The target was TssD from Draconibacterium, a protein that forms the tube of the type VI secretion system. Its binding site lay along an exposed β-strand, together with neighbouring strands and loops. Every structure and binding outcome described here came from a model, and none was measured.

The target sequence was: MSLSARLHISGHRKEQKGIRIIECDFEFLQSVDSTTGQISGRMKGGKINVLLDIENDGELLHWMFNNVVKNGKIIFIGPPEGKSVKTIEFENAYLIYYKEVFKEVSSVTIRITISAQKMIIAGEQMENSWTGFKNY

The starting design, a minibinder of 87 residues, was: SKKIPLRIRILDKNGNVLSSRDTTLDVDADGEFSFKIDNEILLTEDDETVVITVDGTGLTDIEKAAVQAFVDILKALGVNVELEVVN

At the outset, the binder's third strand ran alongside the target's strand, with backbone hydrogen bonds to target Q30 and V32. The binder's first helix lay against target L3, F26 and F76, and its second against a stretch that included V32, I39 and M43. Each round made one or more swaps in the parent sequence, meaning the best design up to that point.

In round 1, F33D made predicted binding weaker. Binder F33, on the third strand, had packed against target Q30 and shared a backbone hydrogen bond with it. With aspartate there, the model could not place the binder reliably. A short, charged side chain was probably a poor substitute for a broad nonpolar ring.

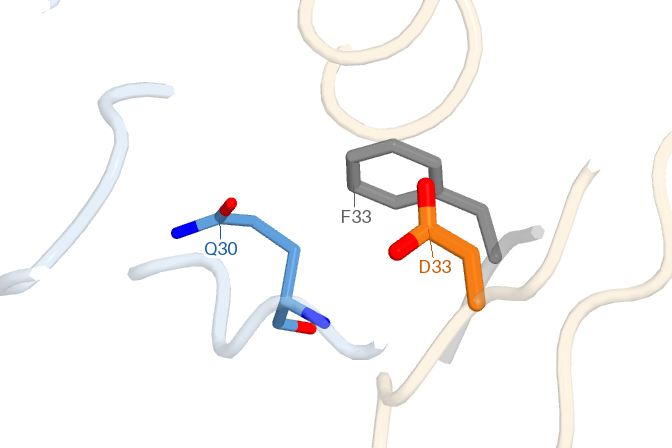
The F33D swap near target Q30, with the old side chain in gray, the new one in orange and target residues in blue. The close-ups each come from a single predicted structure, whose polar contacts are dashed; the text follows the consensus of the predictions, so the two can differ.

In round 2, N39W/L42Y raised predicted affinity over the parent sequence. Both swaps lay in the first helix. Binder N39 had rested only on target L3, whereas tryptophan also reached A5, I22, C24 and F76 and formed a backbone hydrogen bond with C24. Binder Y42 kept the leucine's packing on target F26 and F76 and its hydrogen bond to K86, and added packing on K86, I88 and I121. The larger rings plausibly covered more of this mostly hydrophobic patch, though their separate contributions were unknown. Both were carried forward.

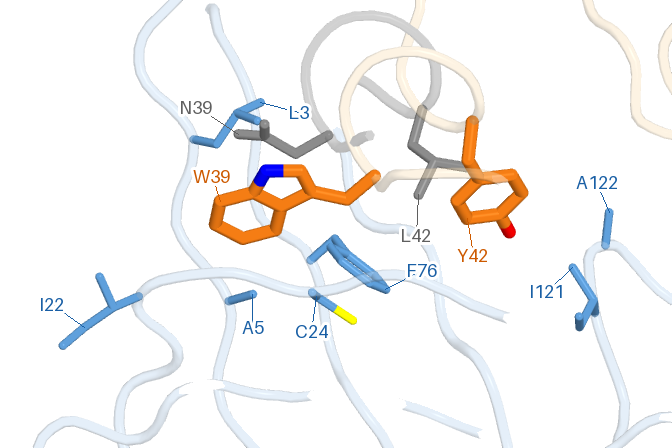
The N39W/L42Y swaps among target L3, A5, I22, C24, F76, I121 and A122.

The binder with E48D, in round 3, was predicted to outbind the parent sequence. This swap shortened an acidic side chain in a binder loop. Neither residue touched the target consistently, so the contacts did not explain the gain. D48 joined the parent sequence.

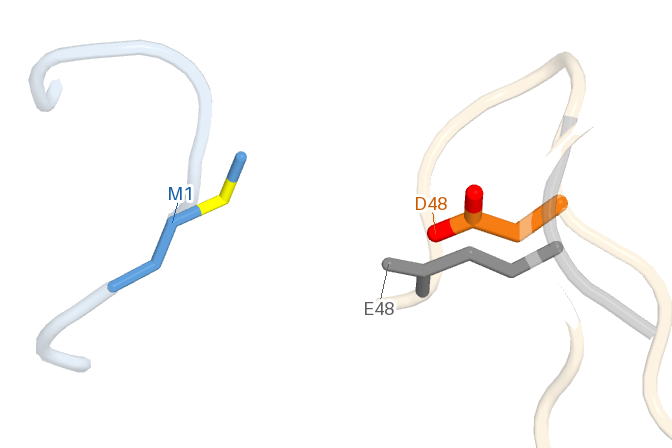
The E48D swap, shown with target M1.

In round 4, D38S left predicted binding about the same. At the end of the binder's third strand, aspartate and serine both merely grazed target C24 and D25, although neighbouring binder I37 lost its packing on target F26. Removing the negative charge seemed to matter little, and D38 stayed.

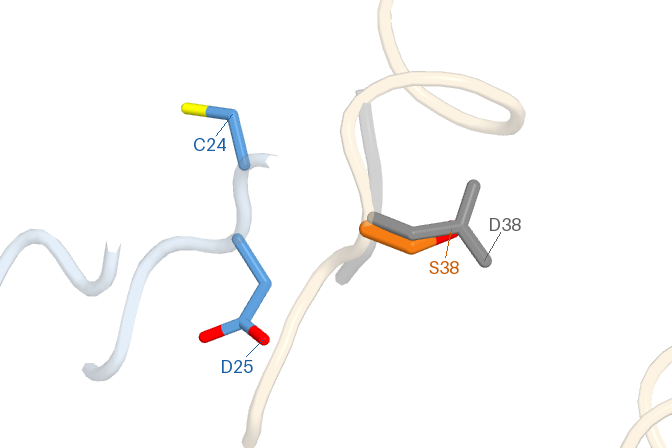
The D38S swap beside target C24 and D25.

Against the parent sequence, E32R/F35Y in round 5 sharply lowered computed affinity. On the binder's third strand, E32 had packed against target L29, while F35 had packed on target F28 and paired with its backbone. The variant had no dependable bound arrangement. Either the charge reversal or the added hydroxyl in a nonpolar contact could have been responsible, and both swaps were dropped.

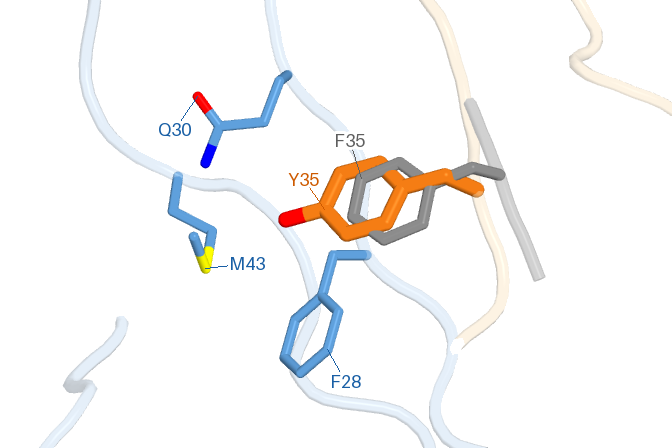
The F35Y swap of the pair, with target F28, Q30 and M43.

The round 6 binder, with I73L, underperformed the parent sequence in the prediction. From the second helix, isoleucine had contacted target Q30, I39 and M43. Leucine kept M43 but traded the other contacts for F28. Since the two side chains are isomers, the loss probably reflected shape, and I73 was retained.

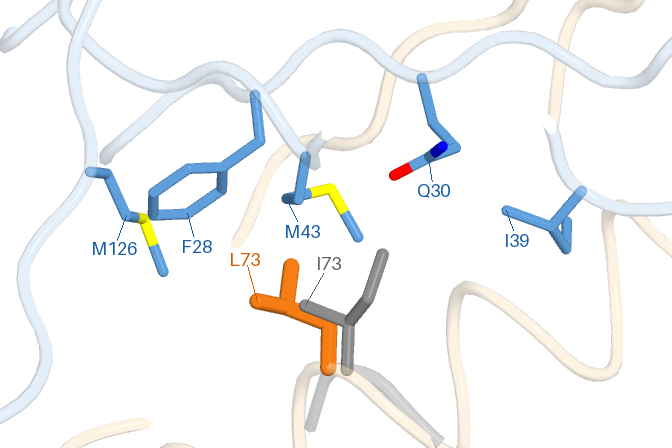
The I73L swap among target F28, Q30, I39, M43 and M126.

In round 7, F33M weakened modelled binding. In the parent sequence, binder F33 lay against target Q30 and S31. Methionine preserved the backbone bond and packing with Q30 but touched V32 instead of S31, and binder A65 lost contact with target V32. A flexible hydrophobic chain apparently could not stand in for the flat ring, so the swap was discarded.

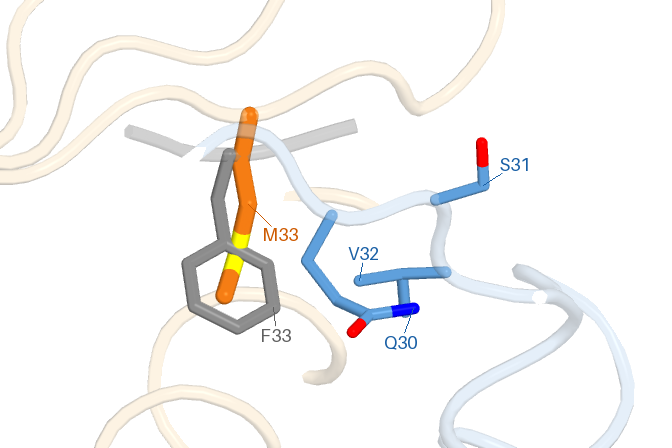
The F33M swap beside target Q30, S31 and V32.

F33H/E40N, in round 8, greatly reduced predicted affinity relative to the parent sequence. It put a smaller, more polar ring where binder F33 had met target Q30 and S31, and removed the charge of binder E40, a first-helix residue that only brushed target L3. No trustworthy complex emerged. This round alone could not divide the loss between the swaps, and neither was kept.

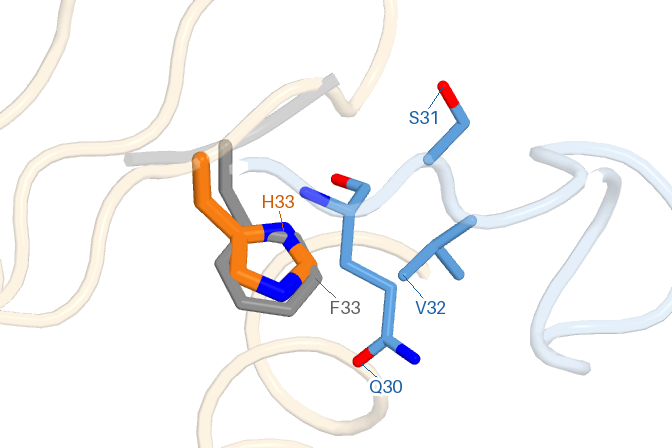
The F33H swap of the pair, with target Q30, S31 and V32.

With I37T, the round 9 binder was predicted to fall far short of the parent sequence. Threonine kept this strand position's backbone hydrogen bond with target F26 but lost the isoleucine's packing on that residue. Binder Y42 also lost its packing on target F76, K86 and I88. The smaller, polar side chain may have loosened the whole hydrophobic cluster, and I37 remained.

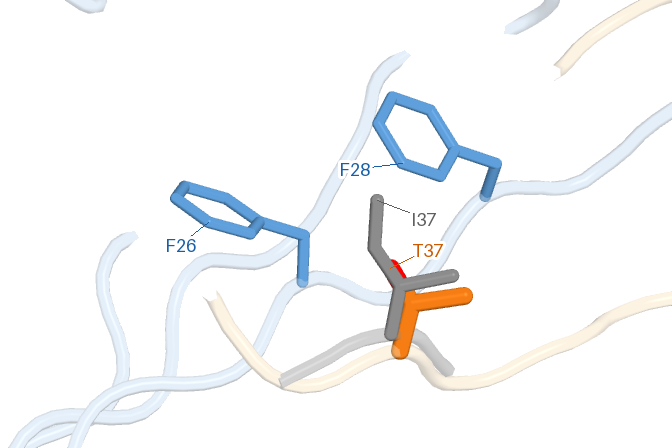
The I37T swap next to target F26 and F28.

In round 10, K36Y made computed binding much weaker. The lysine, on the binder's third strand, had lain against target D25 and E27. Tyrosine packed on E27 and hydrogen-bonded to it but left D25, and binder A65 lost target V32. A positive charge probably suited this acidic pair better than a neutral ring, so K36 stayed.

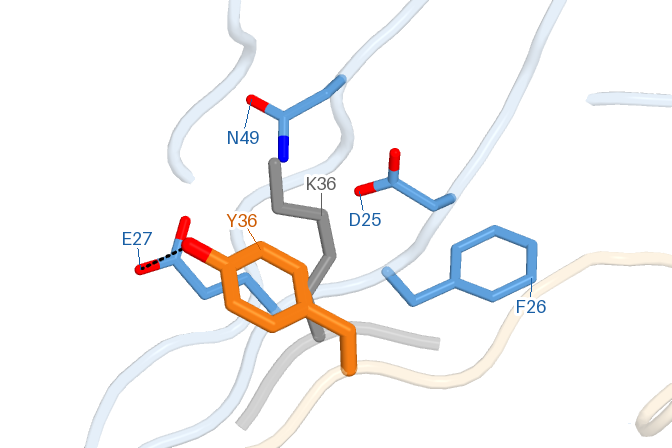
The K36Y swap near target D25, F26, E27 and N49.

Compared with the parent sequence, A69Y in round 11 lowered predicted affinity steeply. The alanine, in the binder's second helix, had touched target I39. Tyrosine kept that contact, reached Q30 and M43, and hydrogen-bonded to Q30, while binder I73 lost its own contact with Q30. The bulky ring may have crowded a helix that already fitted closely. Despite its extra contacts, the swap was rejected.

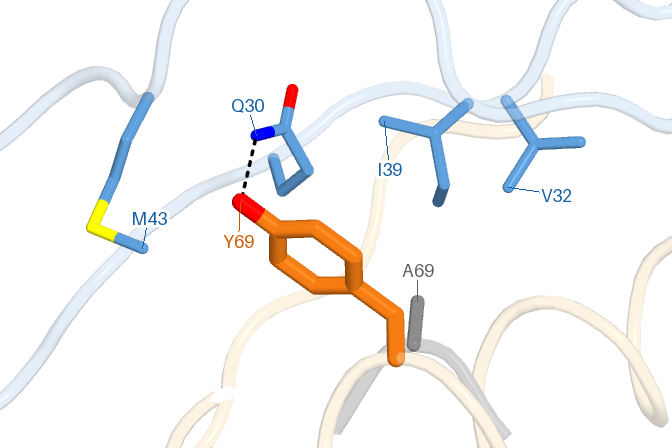
The A69Y swap among target Q30, V32, I39 and M43.

The binder with F33L, in round 12, trailed the parent sequence by a wide margin in the model. Leucine held the backbone bond to target Q30 but packed on V32 in place of Q30 and S31. Binder E32 gained a hydrogen bond to target S31, yet binder E32, K36 and A65 lost their packing on target L29, D25 and V32, respectively. As with methionine, hydrophobicity alone seemed insufficient, and F33 was kept.

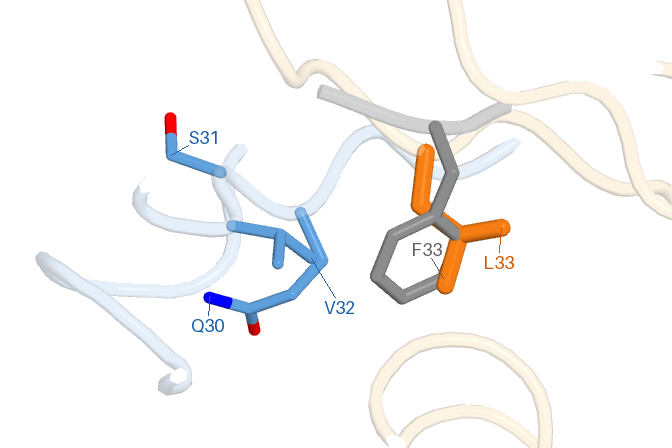
The F33L swap beside target Q30, S31 and V32.

In round 13, F33H alone made predicted binding far weaker. With histidine replacing the ring that had rested on target Q30 and S31, the model again found no convincing placement. This swap was therefore enough to produce a loss like that of round 8, and it was discarded. Taken together, the variants suggested that binder position 33 needed a side chain both aromatic and nonpolar.

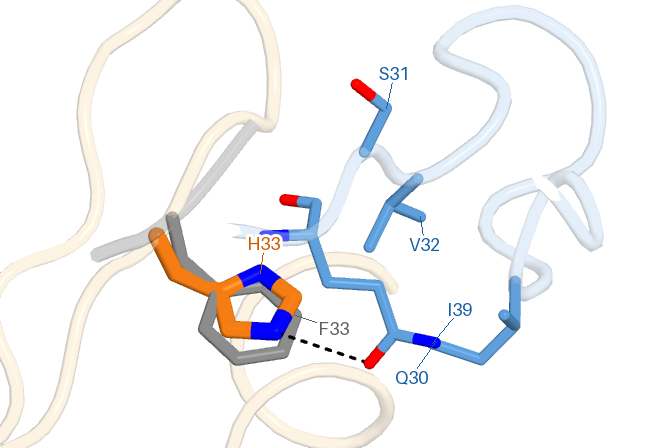
The F33H swap with target Q30, S31, V32 and I39.

With the parent sequence as the baseline, D38Y in round 14 greatly raised predicted affinity. Where the binder's aspartate had only skimmed target C24 and D25, tyrosine packed against D25. Binder I10 and L18, on the first two strands, also gained contact with target M1, while binder L43 lost its packing on target K86. Because serine had changed little, the gain probably came from the ring and the accompanying shifts rather than from charge removal alone. Y38 entered the parent sequence.

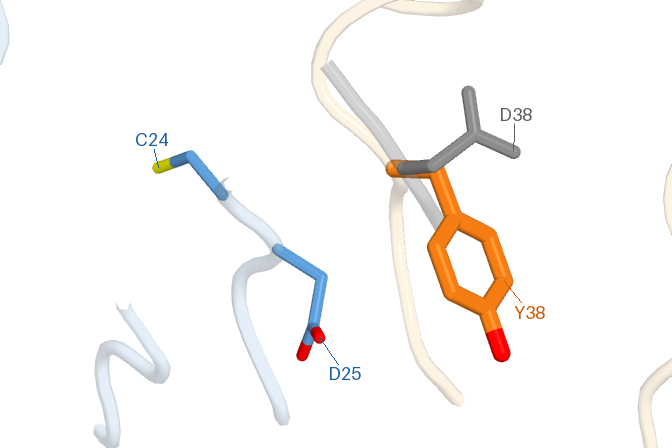
The D38Y swap beside target C24 and D25.

The round 15 binder, with E40K, was predicted to underperform the parent sequence badly. Binder E40 by then packed on target M1, whereas lysine made only glancing contact with L3. Binder I10 and L18 lost target M1 too, and binder W39 lost target I21. Reversing the charge may have unsettled the target's N-terminal segment, so E40 was retained.

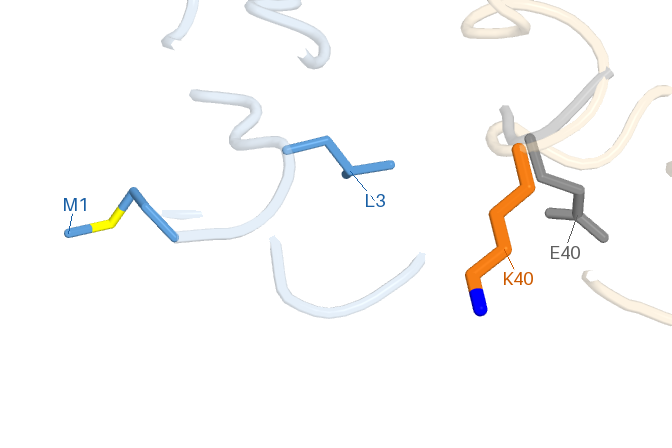
The E40K swap near target M1 and L3.

In round 16, A66T made modelled binding weaker. Both residues at this second-helix position hardly reached target V32, but the surroundings shifted. Binder A65 lost V32, binder F33 moved from target S31 to V32, and binder L43 regained target K86. The branched side chain may have disturbed the helix's fit, and the swap was dropped.

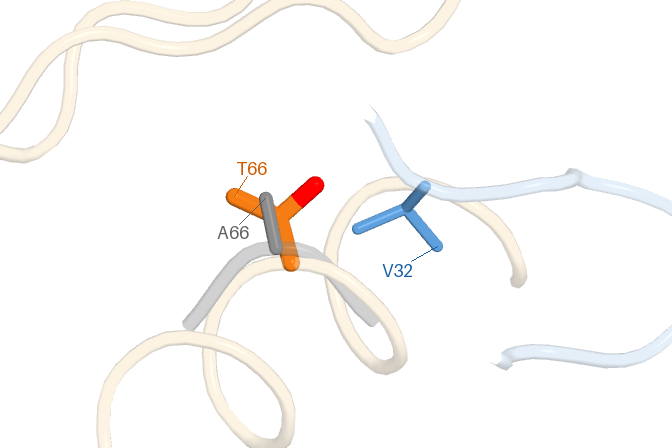
The A66T swap next to target V32.

T44V, in round 17, kept predicted affinity near that of the parent sequence. The threonine, in a binder loop, had no lasting contact with the target, and the similarly sized valine only grazed target K86. This position seemed to contribute little either way, and T44 stayed.

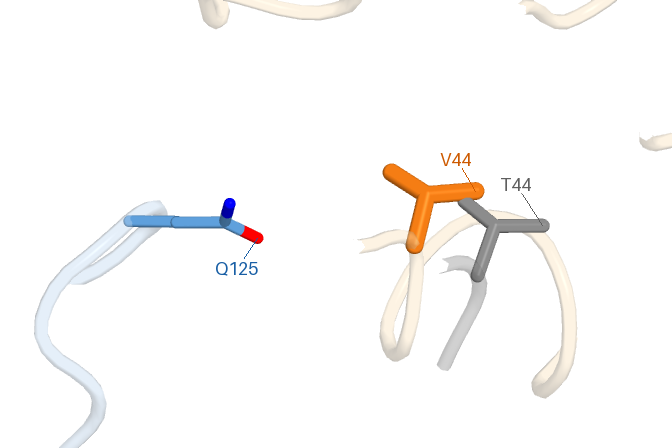
The T44V swap, shown with target Q125.

The best design overall was the one from round 14, carrying D38Y/N39W/L42Y/E48D. It was predicted to bind far better than the starting design, and its interface was modelled with confidence.

Its sequence was: SKKIPLRIRILDKNGNVLSSRDTTLDVDADGEFSFKIYWEIYLTEDDDTVVITVDGTGLTDIEKAAVQAFVDILKALGVNVELEVVN

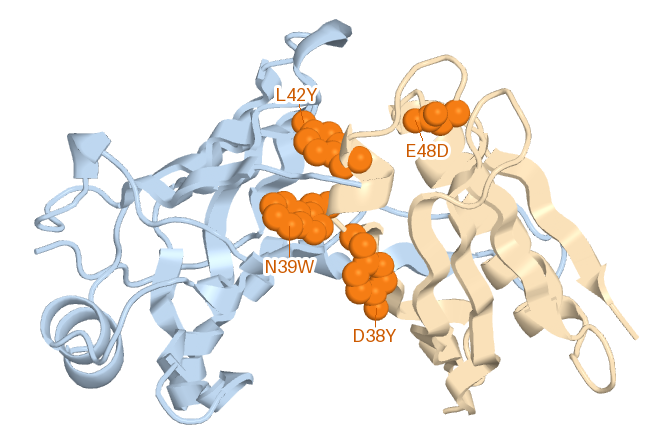
The whole final complex, with the target in pale blue, the binder in pale orange and the side chains that differ from the start as orange spheres.

The predictions favored a binder whose third strand paired, through G31, F33, F35 and I37, with the backbone of target V32, Q30, F28 and F26. Along that strand they favored phenylalanine at 33 over target Q30 and S31, lysine at 36 beside target D25 and E27, hydrophobic isoleucine at 37 on target F26, and tyrosine at 38 against target D25. In the first helix, they favored the aromatic pair W39 and Y42 on the hydrophobic patch around target L3, F76 and I88, with glutamate at 40 by target M1. In the second helix, they favored small alanines at 66 and 69 and isoleucine at 73. Loop residue D48 was also preferred, for no evident reason.

The models disfavored polar or aliphatic replacements for binder F33, a polar residue at 37, tyrosine in place of K36, a positive charge at 40, added bulk at 66 or 69, leucine at 73, and the E32R/F35Y combination. A new hydrogen bond did not make up for disturbed packing in any of the rounds that traded one for the other.